# Designing a minibinder for FAM136A

The target is protein FAM136A from Parachela.

Target sequence: MEAAQKKVEDAVNGMLNEIDTSHLRNLQAQSFKCCASCCDDTKKTMEDRQRCIGSCMETVAKAQDVLGHELNDFQGRIERCIMSCQDEMKDKVTDKSLSKKVTAHYEECVIQCADTNIRALSGVTKRVQTQLSKIVK

Starting binder: MSEKSFKRFYNKFQKFLDKANSILEFINELDENMEKVKKALKEVIKFIINLFEIIFSFLFAFGFGSEEEKDEKKEAKKLYKSVMKL

Every structure and binding outcome here is a prediction from a modelled interface, not a measurement.

## The central contacts and the first helix

The first variant is S2H + I48W. Binder S2, near the N-terminus, grazes target D65, and I48, in helix 2, rests on target I82. Predicted affinity is lower than for the starting design, which remains the incumbent. The model cannot place this variant reliably; tryptophan may be too bulky beside I82, though neither mutation is isolated.

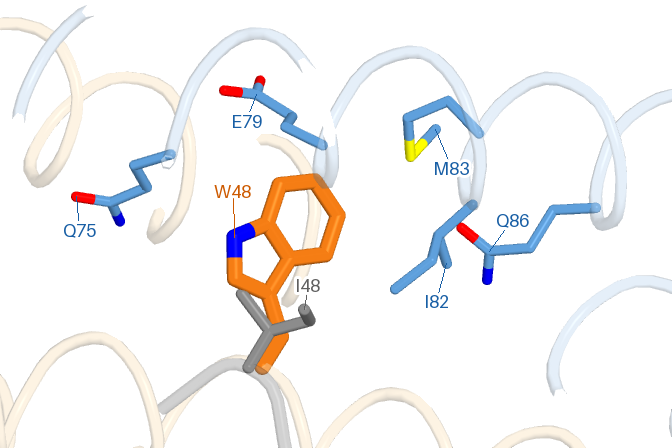
I48W near target E79, I82 and M83, with the old side chain gray, the new one orange and target residues blue. Each close-up shows one of several predicted models, with close polar atoms joined by dashes; the text counts only contacts that most of the models share.

V37H + F47H changes helix 2, where V37 meets target M89 and V93, and F47 spans target Q5, V8, E9, I78 and I82. Predicted affinity falls sharply, and no dependable pose emerges. Putting a polar ring against the greasy V8, I78 and I82 is the likelier problem.

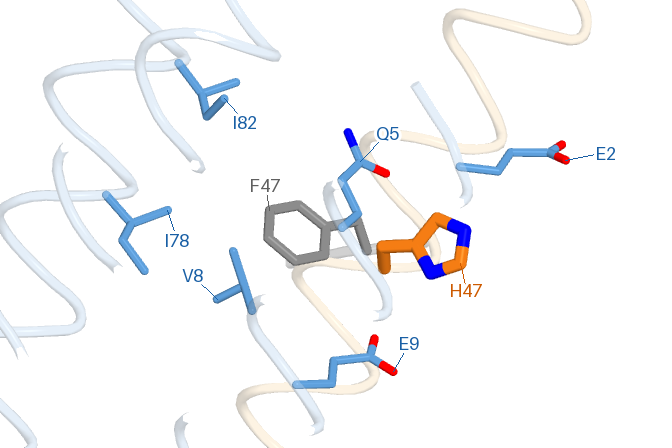
F47H among target Q5, V8, I78 and I82.

In R8G + F26W + L51I, R8 has no lasting contact, F26 lies against target K90 and T94, and L51 touches target V8, V12, Q75 and I78. Predicted affinity is about the same, so the incumbent stays. G8 brushes target N72, W26 covers K90 and V93, and I51 meets V8 and E9. Both larger residues remain hydrophobic, which may explain the tolerance.

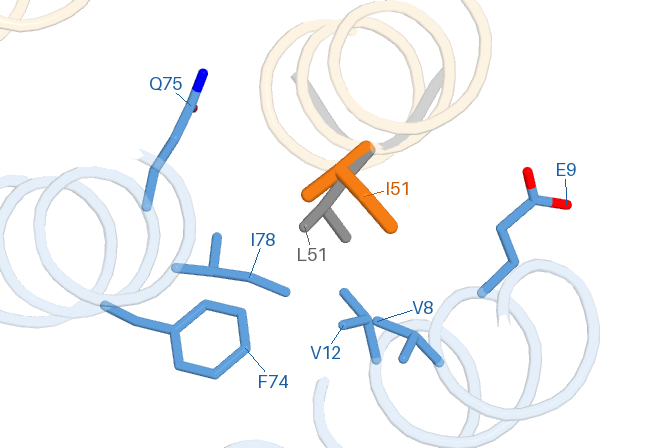
L51I beside target V8, E9, V12 and I78.

Next comes F9L + M34F. F9, in helix 1, contacts target N72 and Q75, while M34, in the connecting loop, touches target V93. Predicted affinity is higher, and this variant becomes the incumbent. L9 keeps both partners and adds a backbone hydrogen bond with N72, whose backbone also bonds to binder K12. F34 reaches target S99 as well as V93. A closer fit of helix 1 or broader loop coverage could account for the gain.

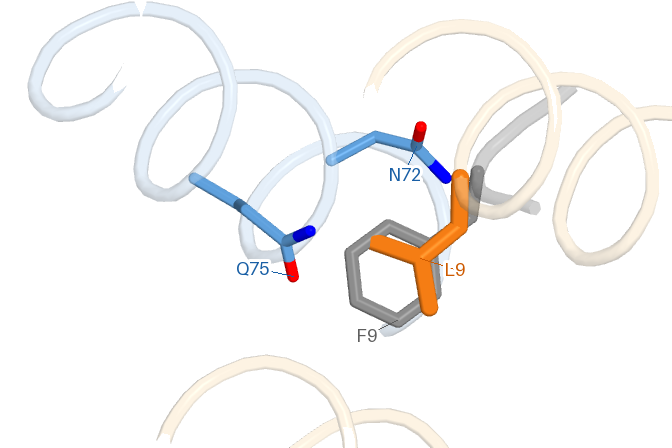
F9L against target N72 and Q75.

F26I + A40S + K46S alters the ring beside target K90 and T94, an alanine against target Y106, and a lysine with no regular partner. Predicted affinity is much lower. S40 gains a hydrogen bond to target E107 and S46 stays free, but I26 only skims its partners. Lost aromatic coverage may outweigh the new bond.

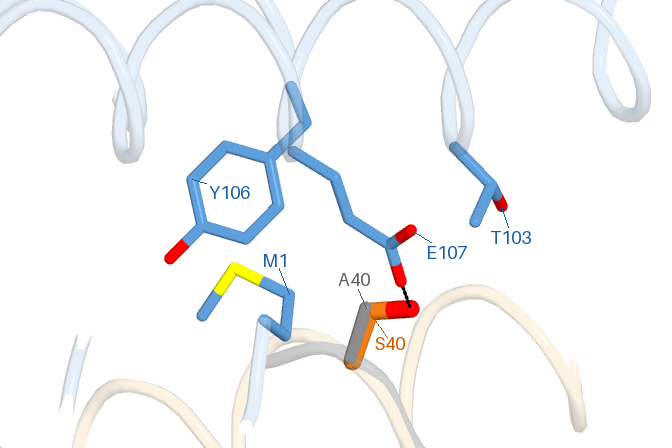
A40S near target Y106 and E107.

## The helix 2 phenylalanines and the N-terminal end

F47L + F58A + F62L shrinks three rings. F47 touches target Q5, V8, I78 and I82; F58 touches target L16, L24 and L67; and F62 covers target L24, V60, A63, Q64 and L67. A large drop in predicted affinity follows. L47 retains only Q5, A58 only L16 and L62 only L24, suggesting that too much hydrophobic contact disappears at once.

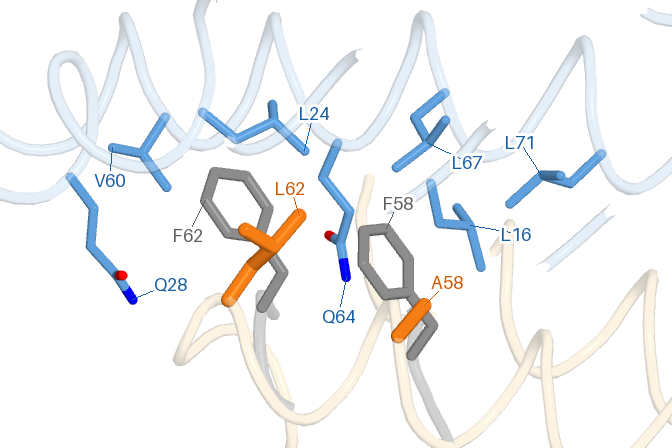
F62L and F58A facing target L16, L24, V60 and L67.

In S5G + F13H + A20N, S5 has a backbone hydrogen bond with target N72, while F13 lightly touches target Q75 and E79, and A20 target Q86. Predicted affinity is far lower, and the binder's placement becomes uncertain. Such modest contacts hardly explain it, but glycine and asparagine are poor helix formers and may destabilize helix 1.

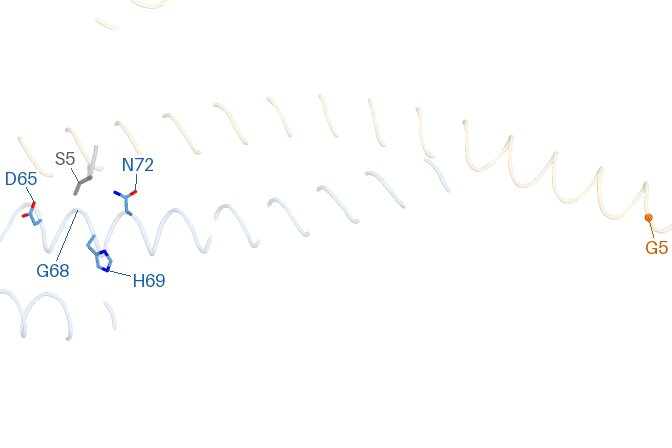
S5G near target G68, H69 and N72, with the variant laid onto the earlier design's pose.

S2K + N50K + F58S replaces light contacts, from S2 to target Q64 and D65 and from N50 to target E9, along with the ring on the target's leucines. Predicted affinity drops steeply. K2 remains marginal, K50 leans on E9, and S58 keeps only L16. Binder L51 and I54 also lose target V12 and N13, so a polar residue at 58 may loosen this stretch of helix.

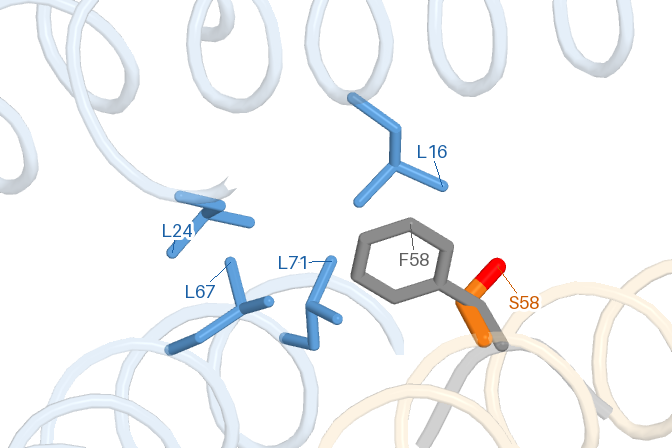
F58S facing target L16, L24 and L67.

With M1T + V37H, the starting contacts are binder M1 against target Q64, including a backbone hydrogen bond, and V37 against target M89 and T103. Predicted affinity is essentially unchanged, and the incumbent stands. T1 merely brushes target D65, but H37 hydrogen-bonds to target T103 and the S99 backbone. Histidine evidently fits here, which points to F47H in the earlier pairing.

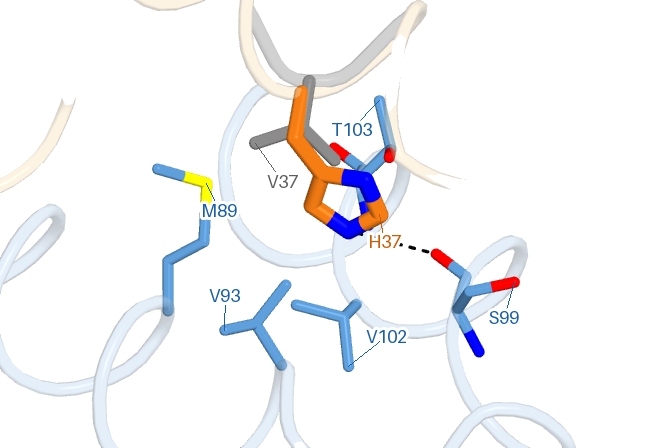
V37H among target M89, V93, S99 and T103.

## Hydrophobic contacts along both helices

L41K + F58I changes the leucine against target Q86 and M89 and the ring against target L16, L24 and L67. Predicted affinity is much lower, with no trustworthy arrangement of the chains. Burying a charge beside M89 is probably costly, though the β-branched isoleucine may contribute.

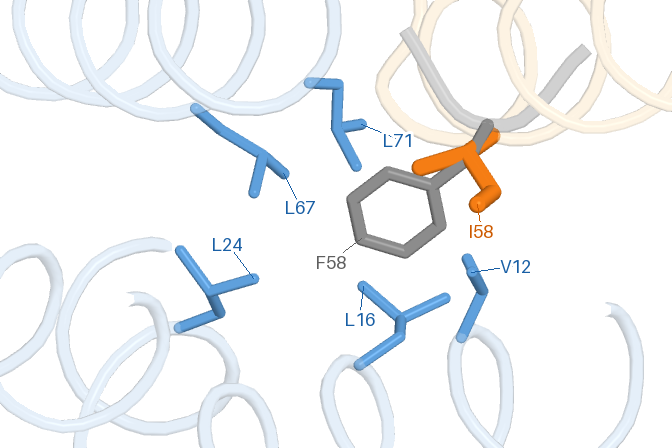
F58I near target L16, L24 and L67.

F16V + V37S + F47Y involves F16, which covers target E79, I82, M83 and Q86; V37, beside target M89 and T103; and F47, around target V8 and I78. Predicted affinity falls a long way, and the pose is unresolved. Lost bulk at 16, lost hydrophobicity at 37 and a buried hydroxyl at 47 are all plausible causes.

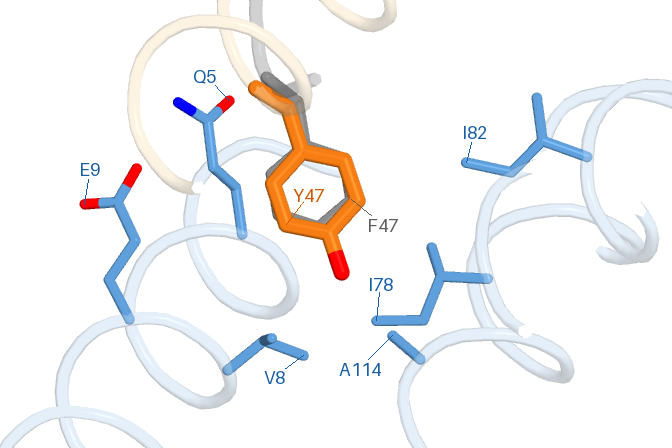
F47Y among target V8, I78 and I82.

R8Y + F13S + F26N lies within helix 1. R8 grazes target H69 and N72, F13 grazes target Q75 and E79, and F26 rests on target K90 and T94. The result is lower predicted affinity. Y8 settles against N72 and S13 hydrogen-bonds to E79, but N26 scarcely reaches K90 and binder L9 loses its backbone bond. Again, a smaller residue at 26 may leave this surface poorly covered.

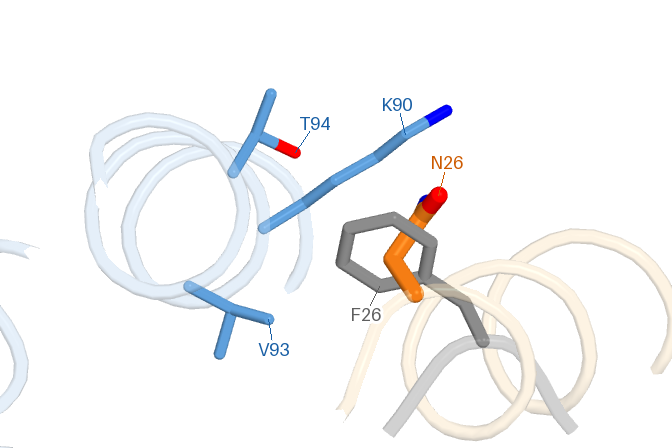
F26N beside target K90, V93 and T94.

In I23F + I49Y + N50S, I23 contacts target Q86 and M89, I49 has no steady partner, and N50 just reaches target E9. Predicted affinity is much higher, making this the new incumbent. F23 extends to target K90, S50 hydrogen-bonds to E9, and binder K19 gains a backbone bond with Q86. Y49 stays clear of the target, so the broader ring and new bonds are likelier explanations, though none is isolated.

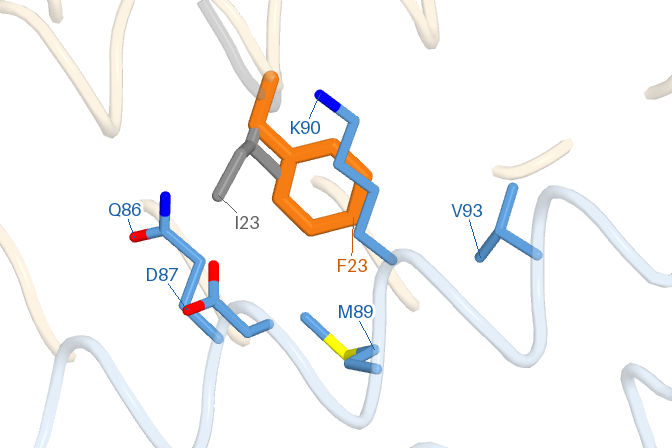
I23F against target Q86, M89 and K90.

## Around positions 47 and 58

N33D + F47L pairs a loop residue lacking regular contacts with the ring against target Q5, V8, I78 and I82. Predicted affinity holds about level, and the incumbent is kept. D33 remains unengaged, while L47 touches only target A4 and Q5. The contacts do not explain this tolerance, but staying nonpolar may matter more here than staying aromatic.

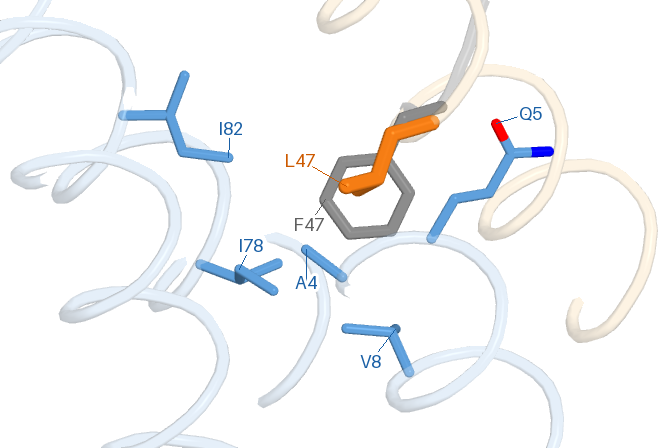
F47L near target A4, Q5, V8 and I78.

S5N + F58A changes the serine bonded to target N72 and the ring on target L16, L24 and L67. There is no real change in predicted affinity, and neither mutation is retained. N5 preserves the backbone bond and adds target G68, while A58 touches only L16. Either N5 compensates or F58 is dispensable in this background, casting suspicion on F62L or the combined losses in the earlier triple mutant.

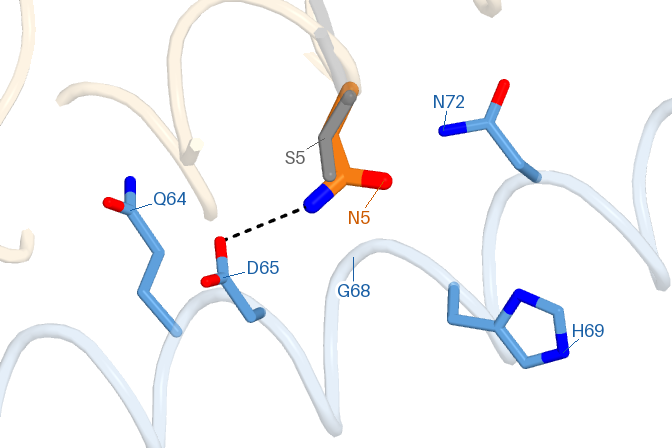
S5N beside target G68, H69 and N72.

F23T + F58I replaces the ring covering target Q86, M89 and K90 and the one on the target's leucines. Predicted affinity is lower. T23 keeps only K90, binder K19 loses its bond with Q86, and I58 meets target L16 and L71. Since position 58 can tolerate alanine, lost coverage at 23 is the likelier cause, though isoleucine may fit awkwardly.

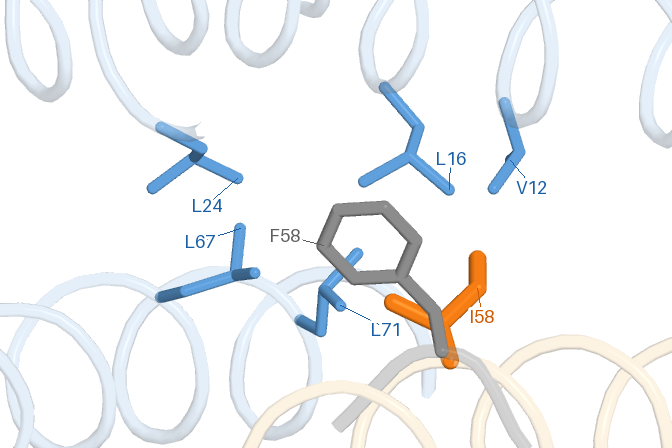
F58I among target L16, L24, L67 and L71.

In L9Y + F58L, L9 starts against target N72 and Q75, and F58 against target L16, L24 and L67. Predicted affinity is comparable, leaving the incumbent in place. The pose shifts: Y9 hydrogen-bonds to target H69, L58 meets target L67 and G68, and binder K12 forms a salt bridge with target E79. Lost backbone bonds from binder S5 and K19 may offset these gains.

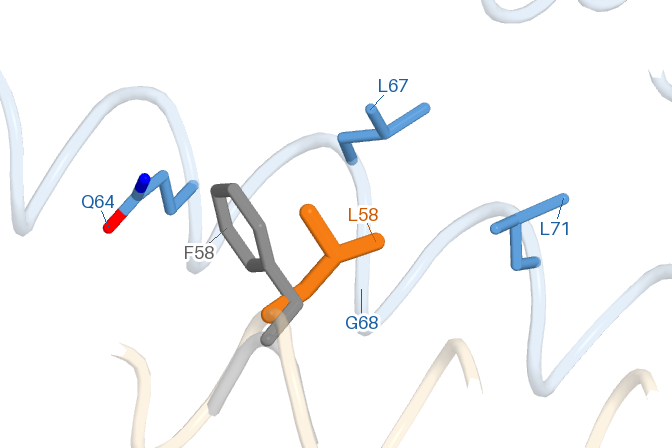
F58L near target L67 and G68, with the old binder laid onto the new pose.

## What FAM136A wants from a binder

The best design carries F9L + I23F + M34F + I49Y + N50S. Its predicted affinity is far higher than the starting design's, and its interface is modelled with confidence.

Final binder: MSEKSFKRLYNKFQKFLDKANSFLEFINELDENFEKVKKALKEVIKFIYSLFEIIFSFLFAFGFGSEEEKDEKKEAKKLYKSVMKL

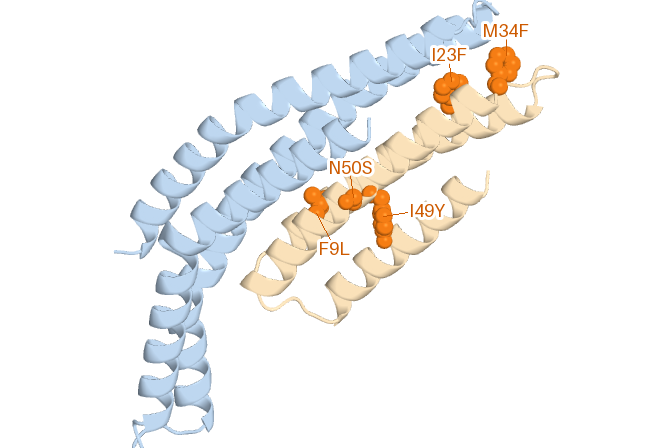
The final complex, with the target pale blue, the binder pale orange and side chains that differ from the start as orange spheres.

The predictions favor a long hydrophobic face. On binder helix 1, that means F16 over target I82 and M83, phenylalanine at 23 across target Q86, M89 and K90, and probably an aromatic at 26. Leucine at 9 and phenylalanine at 34 are favored as a pair.

On helix 2, the predictions favor nonpolar residues at 41, 47, 48 and 51, facing target M89, I82, V8 and I78, with F62 covering target L24, V60 and L67. Positions 47 and 58 can each accept a smaller nonpolar residue in the best design's background.

Polar groups suit places with a partner: binder S5 and S50 bond to target N72 and E9, K19 pairs with target D87, and histidine is tolerated at 37. The predictions argue against charged or polar replacements at 41, 47 and 58, tryptophan at 48, poor helix formers at 5 and 20, and shrinking several aromatics together. Because every variant combines mutations, these preferences remain inferences.